# Fitting a nanobody to an Acinetobacter DUF4376 protein

A tyrosine, with its broad ring and hydrogen-bonding tip, sits on a helix of the target, a DUF4376 domain-containing protein from Acinetobacter. Nearby lie an aspartate and a lysine, and the binder is a nanobody modelled against this patch. Every structure and effect on binding here is computed, not measured.

Target: MDNVFYFANVDKQALDIRQSDADLGDGYQLISSDEHDKLYTAINNQCVFFKDLTISTPRPSAYSKLENGVWVDSRTDIQKREDYLATLSPLTQRQFKLALLQNNLLDKTEAAINAISDSTKKSQINIEYNYAGSFERQSDSVLYMVNLLQLTDDQVDQMWQQAMKL

Starting nanobody: DVQLQASGGGSVQAGGSLRLSCVASQNIDDFFTMGWYRQVPGSQRERVALIFDVFEIYAGSVEGRFTISRDNAKNSIYLQMNNLKPEDSAVYYCRASNFRTYWGQGTQVTVSS

This is the structural model for those sequences.
């Protein structure tokens, strides 16, 4: 029967199994089979372990850092906003127009475009509105149209999320 | 070929002001929008302000402190930056767009504590 010895390294969040109890150095410490099984399960469940071999709650997201035993999002508000915007895929003409229709904005959008006093700007936005192959959440034409409608970012984001499913 | 020349960057203490300028090589009425973006090393460029025909939009982090404006006679846009904070430190880029997007060279803004 093979003798099996278990090791843990808190700094590396690593486990090791050997057929010798020889000191591995580099911060590894001998642990029991039961401790190894608990830590192995915890690591697979996105937890970290501490020096006393207690286990954190699961890591809530890829952006989480542990601060004083509590998971915190490590991103700035700007980074959070940019990452969220990256999840908003381009809309097709159909999706964009349906989003406007479903939110009772189709006629309002066309009226707002028709009310543009600068004829060159009106023509430019009409070309995008009627002929763009897709609409991107942060494109100039989308930003222009949603501000003509006085929509908030939250309103547009919610409509966009729903439109992506159409 | 469109060229955009940005200037006005520099070093200033927190609470100070700077005014950025961007001169276009053509009539700026030809653009659908113009504006300013900024970039901190290791990050993507973020929108700071855009100017359209009848309104301007601002990033939330600068609203109330920054003002974008244009002078059509000088083919220029400006960014008046007041109450500057260390987090405003970045390279600022002028951008113009119609059916294509054009970028100017960056101008460094450094705000010390």
């Amino acid at each position: 029967m093979d003798n099996v010895f278990y090791f843990a390294n808190v700094d590396k969040q690593a486990l090791d199994i050997r057929q010798s109890d020889a000191d591995l150095g580099d911060g590894y410490q001998l642990i029991s089979s039961d401790e190894h099984d608990k830590l192995y399960t915890a690591i697979n469940n996105q937890c970290v372990f501490f020096k006393d071999l207690t286990i954190s709650t699961p890591r809530p997201s890829a952006y989480s850092k542990l601060e004083n035993g509590v998971w915190v999002d490590s991103r700035t508000d700007i980074q959070k906003r940019e990452d969220y915007l990256a999840t908003l895929s381009p809309l097709t003409q159909r999706q964009f127009k349906l989003a406007l229709l479903q939110n009772n904005l189709l006629d309002k959008t066309e009226a707002a475009i028709n009310a543009i006093s600068d004829s060159t700007k009106k023509s430019q936005i009409n070309i995008e509105y009627n002929y763009a192959g897709s609409f991107e959440r942060q494109s100039d034409s989308v930003l222009y149209m949603v501000n003509l409608l006085q929509l908030t970012d939250d309103q547009v984001d919610q409509m966009w999320q729903q439109a992506m499913k159409l | 070929d469109v060229q955009l020349q940005a200037s006005g960057g520099g070093s200033v203490q927190a609470g100070g002001s700077l005014r950025l300028s961007c001169v276009a090589s053509q009539n700026i009425d030809d653009f659908f929008t113009m504006g300013w973006y900024r970039q901190v090393p290791g990050s993507q460029r973020e929108r700071v302000a855009l100017i359209f025909d009848v309104f301007e939009i601002y990033a939330g982090s600068v609203e109330g402190r920054f003002t974008i404006s244009r002078d059509n006679a000088k083919n220029s846009i400006y960014l008046q930056m007041n109450n500057l904070k260390p987090e405003d430190s970045a390279v600022y880029y002028c951008r113009a767009s119609n059916f294509r997007t054009y970028w100017g060279q960056g101008t460094q803004v450094t705000v010390s504590s």

Numbering runs sequentially along each chain, without an antibody scheme. Below, residues numbered above 113 are the target's and all others are the binder's. Each mutant is made from, and compared with, the best so far, called the working design.

## Serine in place of Phe32, aspartate in place of Phe55, threonine in place of Phe99

Q: Phe32 (CDR1) packs against Gln124, Asp140 and Tyr144, and Phe55 (CDR2) against Tyr144, Asn147 and Leu148. Phe99 (CDR3) grazes Ile127 and Glu128. How do polar replacements fare?

A: The mutant is predicted to bind far more weakly and is dropped. The pose shifts, with Ser32 hydrogen-bonding to Asp140 and Asp55 to Tyr144. These bonds probably cannot repay the lost nonpolar packing.

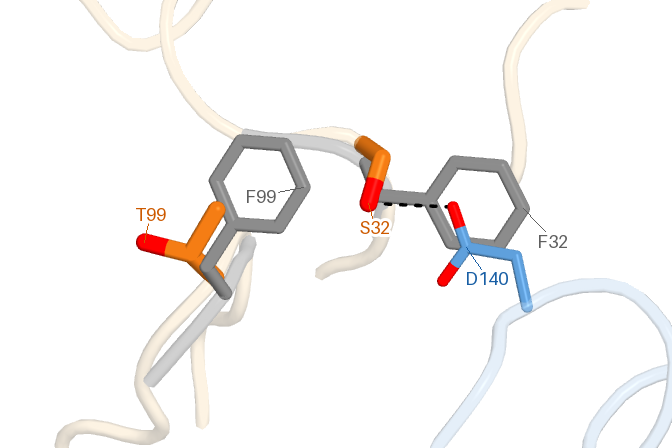
Ser32 and Thr99 near target Asp140, with the old binder laid onto the new pose (old side chains gray, new orange, target blue). Only one of the repeated predictions is pictured each time, with dashes for its possible hydrogen bonds; a bond that most other predictions lack is treated as absent in the text.

## Serine in place of Asp30, leucine in place of Phe32

Q: Asp30 only brushes Gln124, while Phe32 meets Gln124, Asp140 and Tyr144. What do smaller residues do?

A: This mutant outperforms in silico and becomes the working design. Ser30 has no steady partner, but Leu32 keeps the ring's contacts and adds Ile125, suggesting a better nonpolar fit. Asp53 also gains a salt bridge to Lys121.

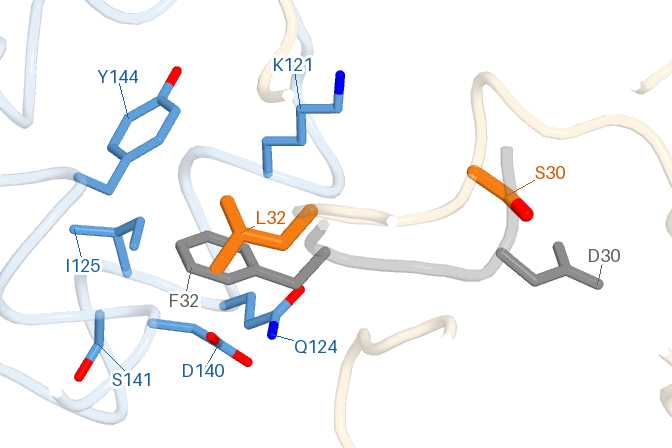
Leu32 and Ser30 with target Gln124, Ile125, Asp140 and Tyr144.

## Asparagine in place of Asp53, leucine in place of Phe55

Q: Asp53 pairs with Lys121 and hydrogen-bonds to Tyr144, and Phe55 lies against Tyr144 and Asn147. What happens when both change?

A: Predicted binding is much weaker, so neither is kept. No reliable pose emerges. Losing the charge, the ring or both could be responsible.

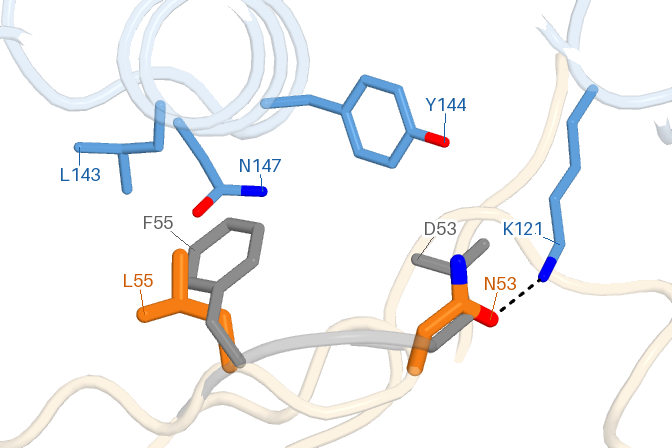
Asn53 and Leu55 with target Lys121, Tyr144 and Asn147.

## Isoleucine in place of Leu32, glutamate in place of Asp53, glycine in place of Ser97

Q: Leu32 touches Gln124, Ile125, Asp140 and Tyr144, Asp53 holds Lys121 and Tyr144, and Ser97 hydrogen-bonds to Asp140. What follows?

A: The mutant underperforms badly in silico and is discarded. Its placement is too uncertain to reveal a cause, although two substitutions are chemically conservative.

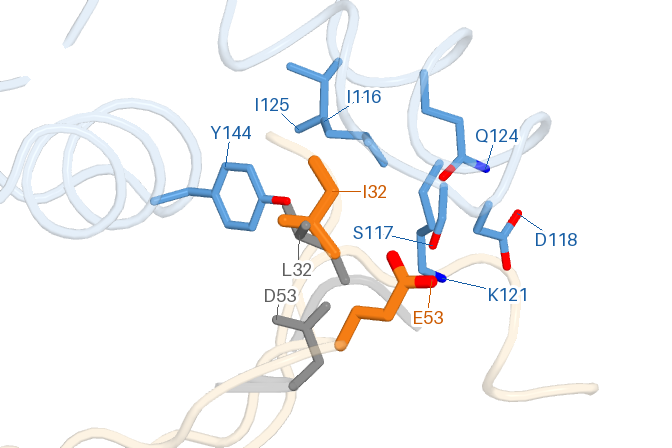
Ile32 and Glu53 with target Lys121, Ile125 and Tyr144.

## Serine in place of Val54, lysine in place of Ser97, phenylalanine in place of Asn98

Q: Val54 skims Asn147, Ser97 bonds to Asp140, and the Asn98 backbone bonds to Gln124. How does this trio change things?

A: The mutant is predicted to bind more tightly, and all three carry forward. Phe98 keeps the backbone bond and packs against Thr120, Lys97 rests on Asp140, and Ser54 stays peripheral. Ser30 now reaches Asp118 and Thr120. Wider coverage may explain the gain, though no substitution is isolated.

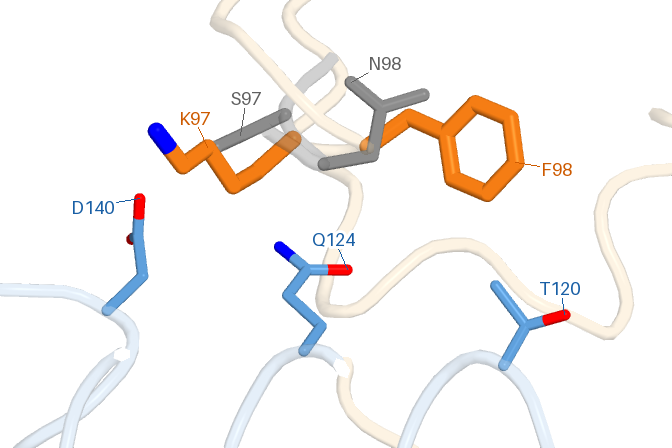
Phe98 and Lys97 with target Thr120, Gln124 and Asp140.

## Leucine in place of Phe52, tyrosine in place of Asp53

Q: Phe52 covers Leu143 and Tyr144, while Asp53 engages Lys121 and Tyr144. What if the ring moves one position along?

A: Modelled binding is far weaker, and the working design stays. Leu52 keeps both partners and Tyr53 bonds to Ser117 and the Asp118 backbone. The salt bridge and Ser30's contacts vanish, however, plausibly costing more than the new bonds supply.

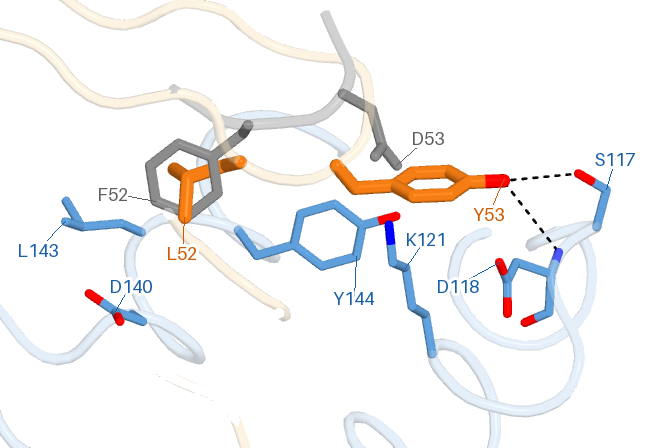
Tyr53 and Leu52 with target Asp118, Lys121, Leu143 and Tyr144.

## Asparagine in place of Leu32, tyrosine in place of Phe52

Q: Leu32 meets Ile125, Asp140 and Tyr144, and Phe52 meets Leu143 and Tyr144. What does added polarity do?

A: The mutant underperforms by a wide margin in silico and is set aside. It has no dependable pose, perhaps because an amide suits the surface of Ile125 poorly.

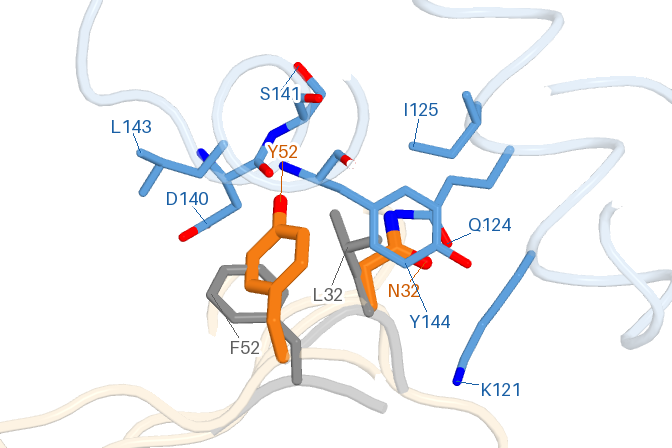
Asn32 and Tyr52, laid onto the earlier pose, with target Ile125, Leu143 and Tyr144.

## Valine in place of Phe52, glutamate in place of Asp53

Q: Phe52 lies on Leu143 and Tyr144, beside the Asp53 bridge to Lys121. What if one shrinks and the other lengthens?

A: Weaker binding is predicted, so both are dropped. Glu53 preserves the bridge, while Val52 trades Leu143 for Asn147. Valine may be too small to span the patch.

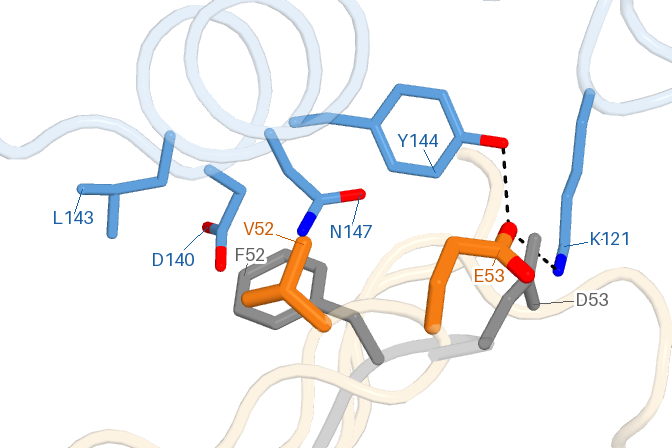
Val52 and Glu53 with target Lys121, Leu143, Tyr144 and Asn147.

## Serine in place of Thr33, valine in place of Ile57

Q: Thr33 presses against Asp140, and Ile57 against Leu143. What does trimming a carbon from each do?

A: The mutant outperforms in silico and takes over as the working design. Ser33 hydrogen-bonds to Asp140, framework Arg47 forms a salt bridge with it, and Leu32 adds Ser141. Val57 largely leaves Leu143, and Asp53 loses its Tyr144 bond. Better pairing of the Asp140 carboxylate is a likely reason for the gain.

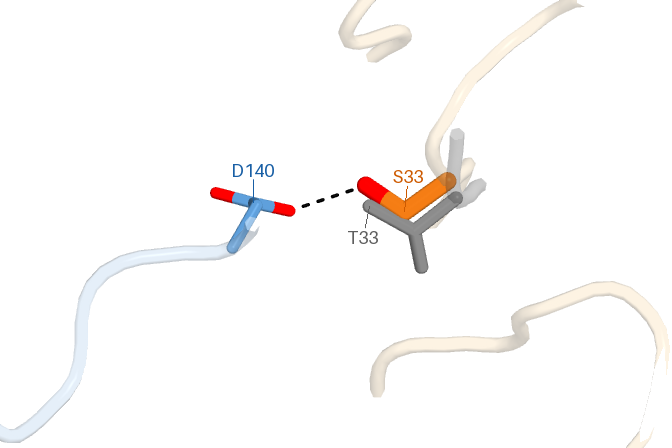
Ser33 with target Asp140.

## Methionine in place of Phe55, proline in place of Phe99

Q: Phe55 rests on Tyr144 and Asn147, and Phe99 now on Thr120. What happens without these rings?

A: The mutant is predicted to bind more weakly and is not kept. Met55 holds only Asn147, and Pro99 has no steady contact. Reduced cover of Tyr144 and Thr120 may account for the decline.

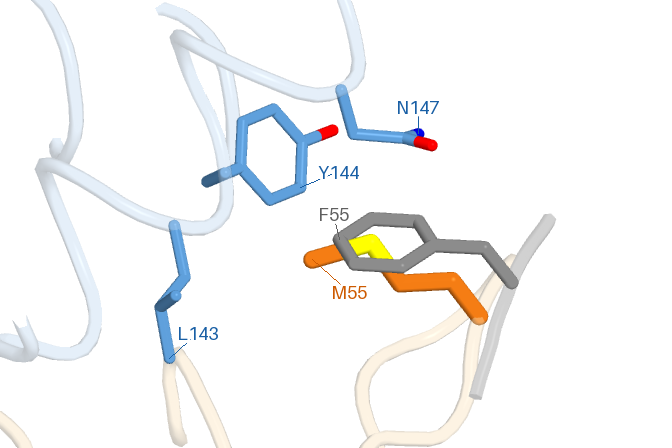
Met55 with target Leu143, Tyr144 and Asn147.

## Leucine in place of Phe52, glutamine in place of Phe98

Q: Phe52 spans Asp140, Leu143 and Tyr144, while Phe98 touches Thr120 and bonds to Gln124 through its backbone. How does this pair fare?

A: It underperforms in silico, leaving the working design unchanged. Gln98 keeps only the backbone bond. Leu52 retains all three partners but may fit them less closely than a flat ring.

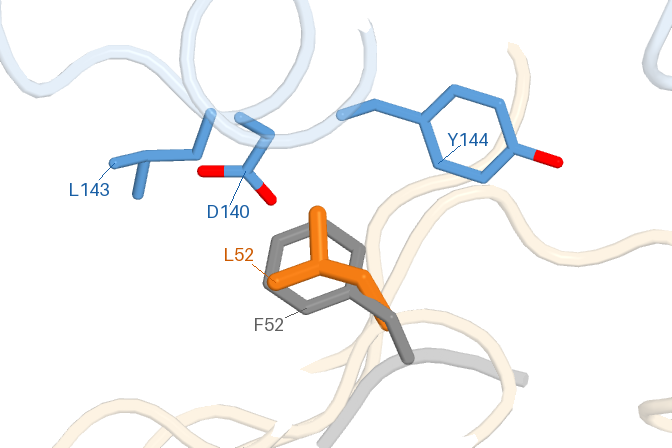
Leu52 with target Asp140, Leu143 and Tyr144.

## Phenylalanine in place of Leu32, proline in place of Phe55, leucine in place of Phe98

Q: Leu32 contacts Ile125, Asp140, Ser141 and Tyr144. Phe55 covers Tyr144 and Asn147, and Phe98 meets Thr120 and Gln124. What does redistributing bulk do?

A: Far weaker binding is predicted, and the mutant is dropped. Phe32 adds Lys121 and Gln124, but Pro55 leaves Tyr144 and Leu98 scarcely reaches Gln124. Asp29 and Ser30 also lose contacts, suggesting that CDR1 is displaced.

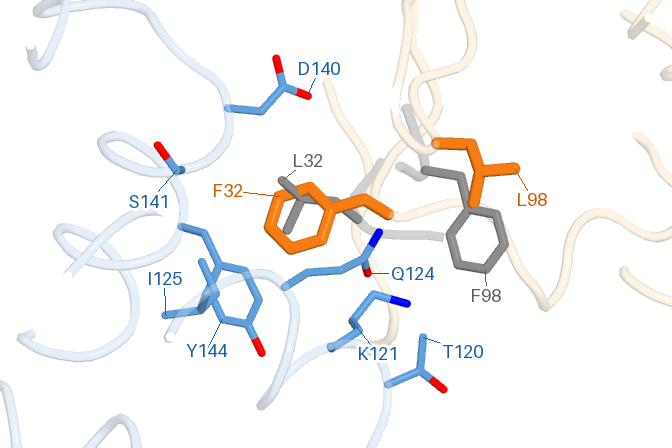
Phe32 and Leu98 with target Thr120, Gln124, Ile125 and Tyr144.

## Tryptophan in place of Phe31, isoleucine in place of Phe52

Q: Phe31 just grazes Lys121, whereas Phe52 sits on Asp140, Leu143 and Tyr144. What is the effect?

A: The mutant underperforms in silico and goes no further. Trp31 stays marginal, and both Ile52 and Leu32 lose Asp140, which hints at looser central packing.

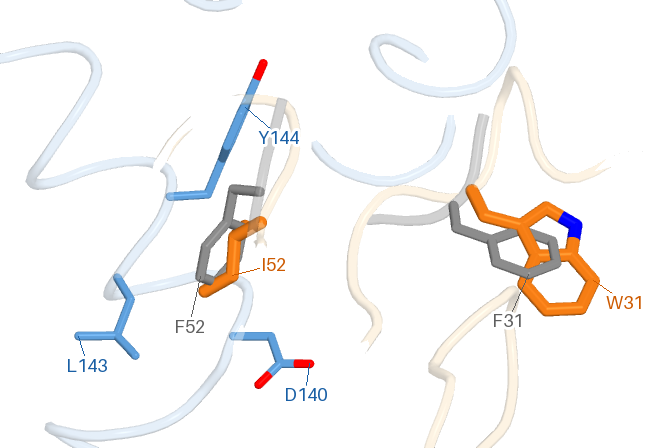
Ile52 and Trp31 with target Asp140, Leu143 and Tyr144.

## Asparagine in place of Ser33, asparagine in place of Phe55, threonine in place of Phe99

Q: Ser33 bonds to Asp140, Phe55 packs against Tyr144 and Asn147, and Phe99 against Thr120. How do these polar residues compare?

A: Predicted binding is much weaker, so none is retained. No trustworthy pose forms. Removing two rings is a plausible cause, but Asn33 may contribute.

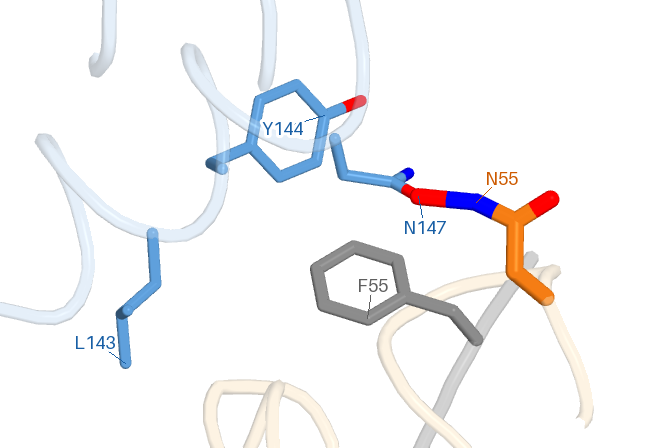
Asn55 with target Leu143, Tyr144 and Asn147.

## Tyrosine in place of Phe52, serine in place of Lys97

Q: Phe52 and Lys97 both lean on Asp140, and Phe52 also covers Leu143 and Tyr144. What do hydroxyls do here?

A: The mutant is predicted to bind more weakly and is set aside. Both hydrogen-bond to Asp140, but the Arg47 salt bridge disappears. They may displace a more valuable charged partner.

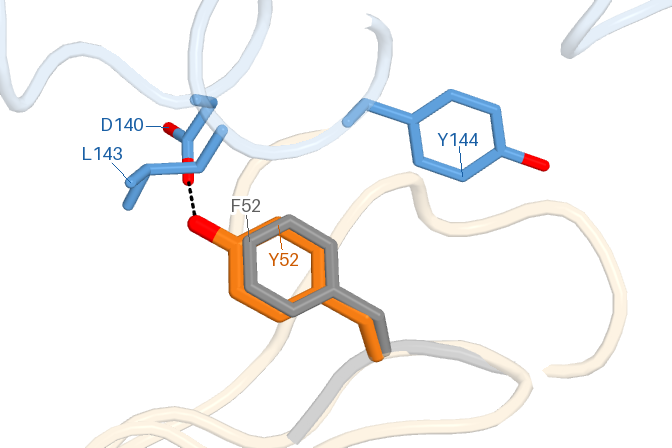
Tyr52 with target Asp140, Leu143 and Tyr144.

## Tryptophan in place of Phe31, tyrosine in place of Val57

Q: Phe31 only brushes Lys121, and Val57 only brushes Leu143. What does extra bulk bring?

A: The result underperforms in silico and is not adopted. Trp31 remains peripheral, while Tyr57 packs against Leu143 and bonds to Gln138. Arg47 loses its Asp140 bridge, possibly through crowding.

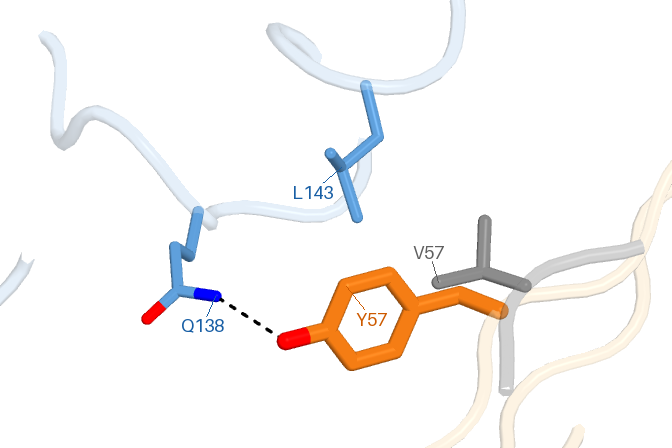
Tyr57 with target Gln138 and Leu143.

## Tyrosine in place of Asp53, asparagine in place of Val57

Q: Asp53 pairs with Lys121, and Val57 skims Leu143. How does the mutant compare?

A: It is predicted to bind far more weakly and is discarded. Both new residues make only glancing contact, and Ser30 loses Asp118 and Thr120. As with the earlier Tyr53 mutant, the missing charge is a likely cause.

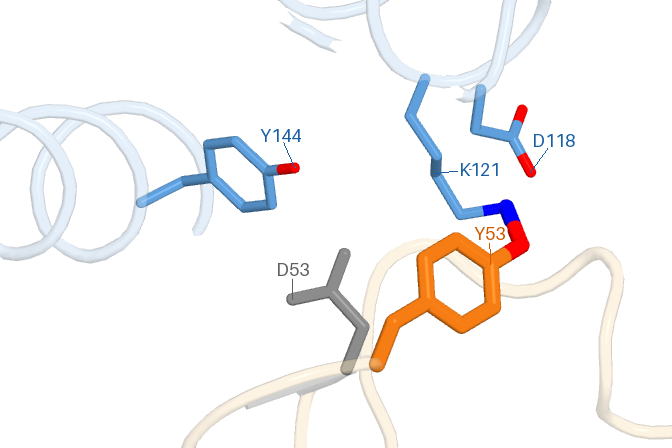
Tyr53 with target Asp118, Lys121 and Tyr144.

## Isoleucine in place of Phe31, glutamine in place of Phe98, isoleucine in place of Thr101

Q: Phe31 grazes Lys121, Phe98 meets Thr120 and Gln124, and Thr101 has no steady partner. What results?

A: The mutant performs about equally in silico, and the working design stays. Gln98 keeps the backbone bond, and neither isoleucine gains contacts. The Arg47 bridge is lost, so it appears dispensable here. Tolerance of Gln98 suggests that Leu52 drove their earlier joint decline.

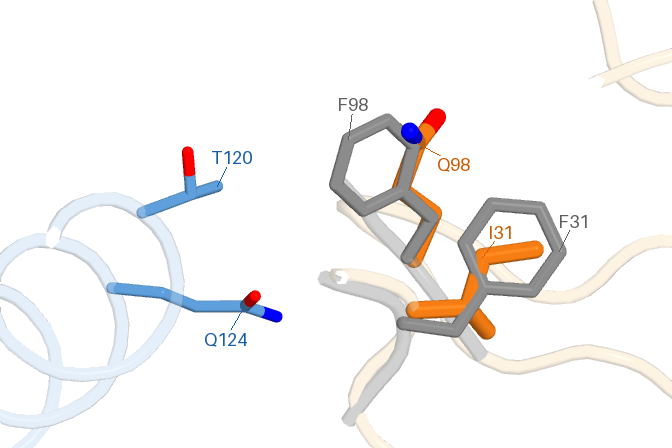
Gln98 and Ile31 with target Thr120 and Gln124.

## The final design

The best design carries Ser30, Leu32, Ser33, Ser54, Val57, Lys97 and Phe98. It far outperforms the starting nanobody in silico, with a confidently modelled interface.

Final nanobody: DVQLQASGGGSVQAGGSLRLSCVASQNIDSFLSMGWYRQVPGSQRERVALIFDSFEVYAGSVEGRFTISRDNAKNSIYLQMNNLKPEDSAVYYCRAKFFRTYWGQGTQVTVSS

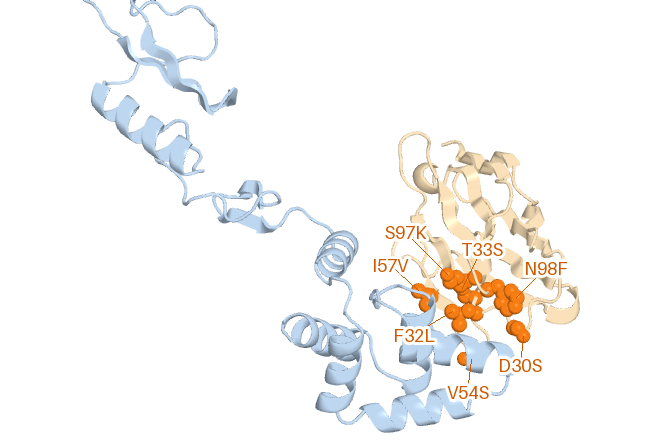
The final complex, target pale blue and binder pale orange, with side chains that differ from the start as orange spheres.

## What this target wants

The predictions favor nonpolar packing around target Tyr144: leucine at binder position 32, reaching Ile125, and phenylalanines at 52 and 55, reaching Leu143 and Asn147 respectively. They also favor aspartate at 53 opposite Lys121, and a small hydroxyl and positive charges around Asp140, supplied by Ser33, Arg47, Arg95 and Lys97. At the edge, Ser30 meets Asp118 and Phe99 covers Thr120, while position 98 bonds to Gln124 through its backbone and seems more tolerant.

The predictions disfavor polar residues at 32, replacing the phenylalanines at 52, 55 or 99, removing the charge at 53, and trading close packing for extra hydrogen bonds. Because every mutant combines substitutions, these preferences remain inferences.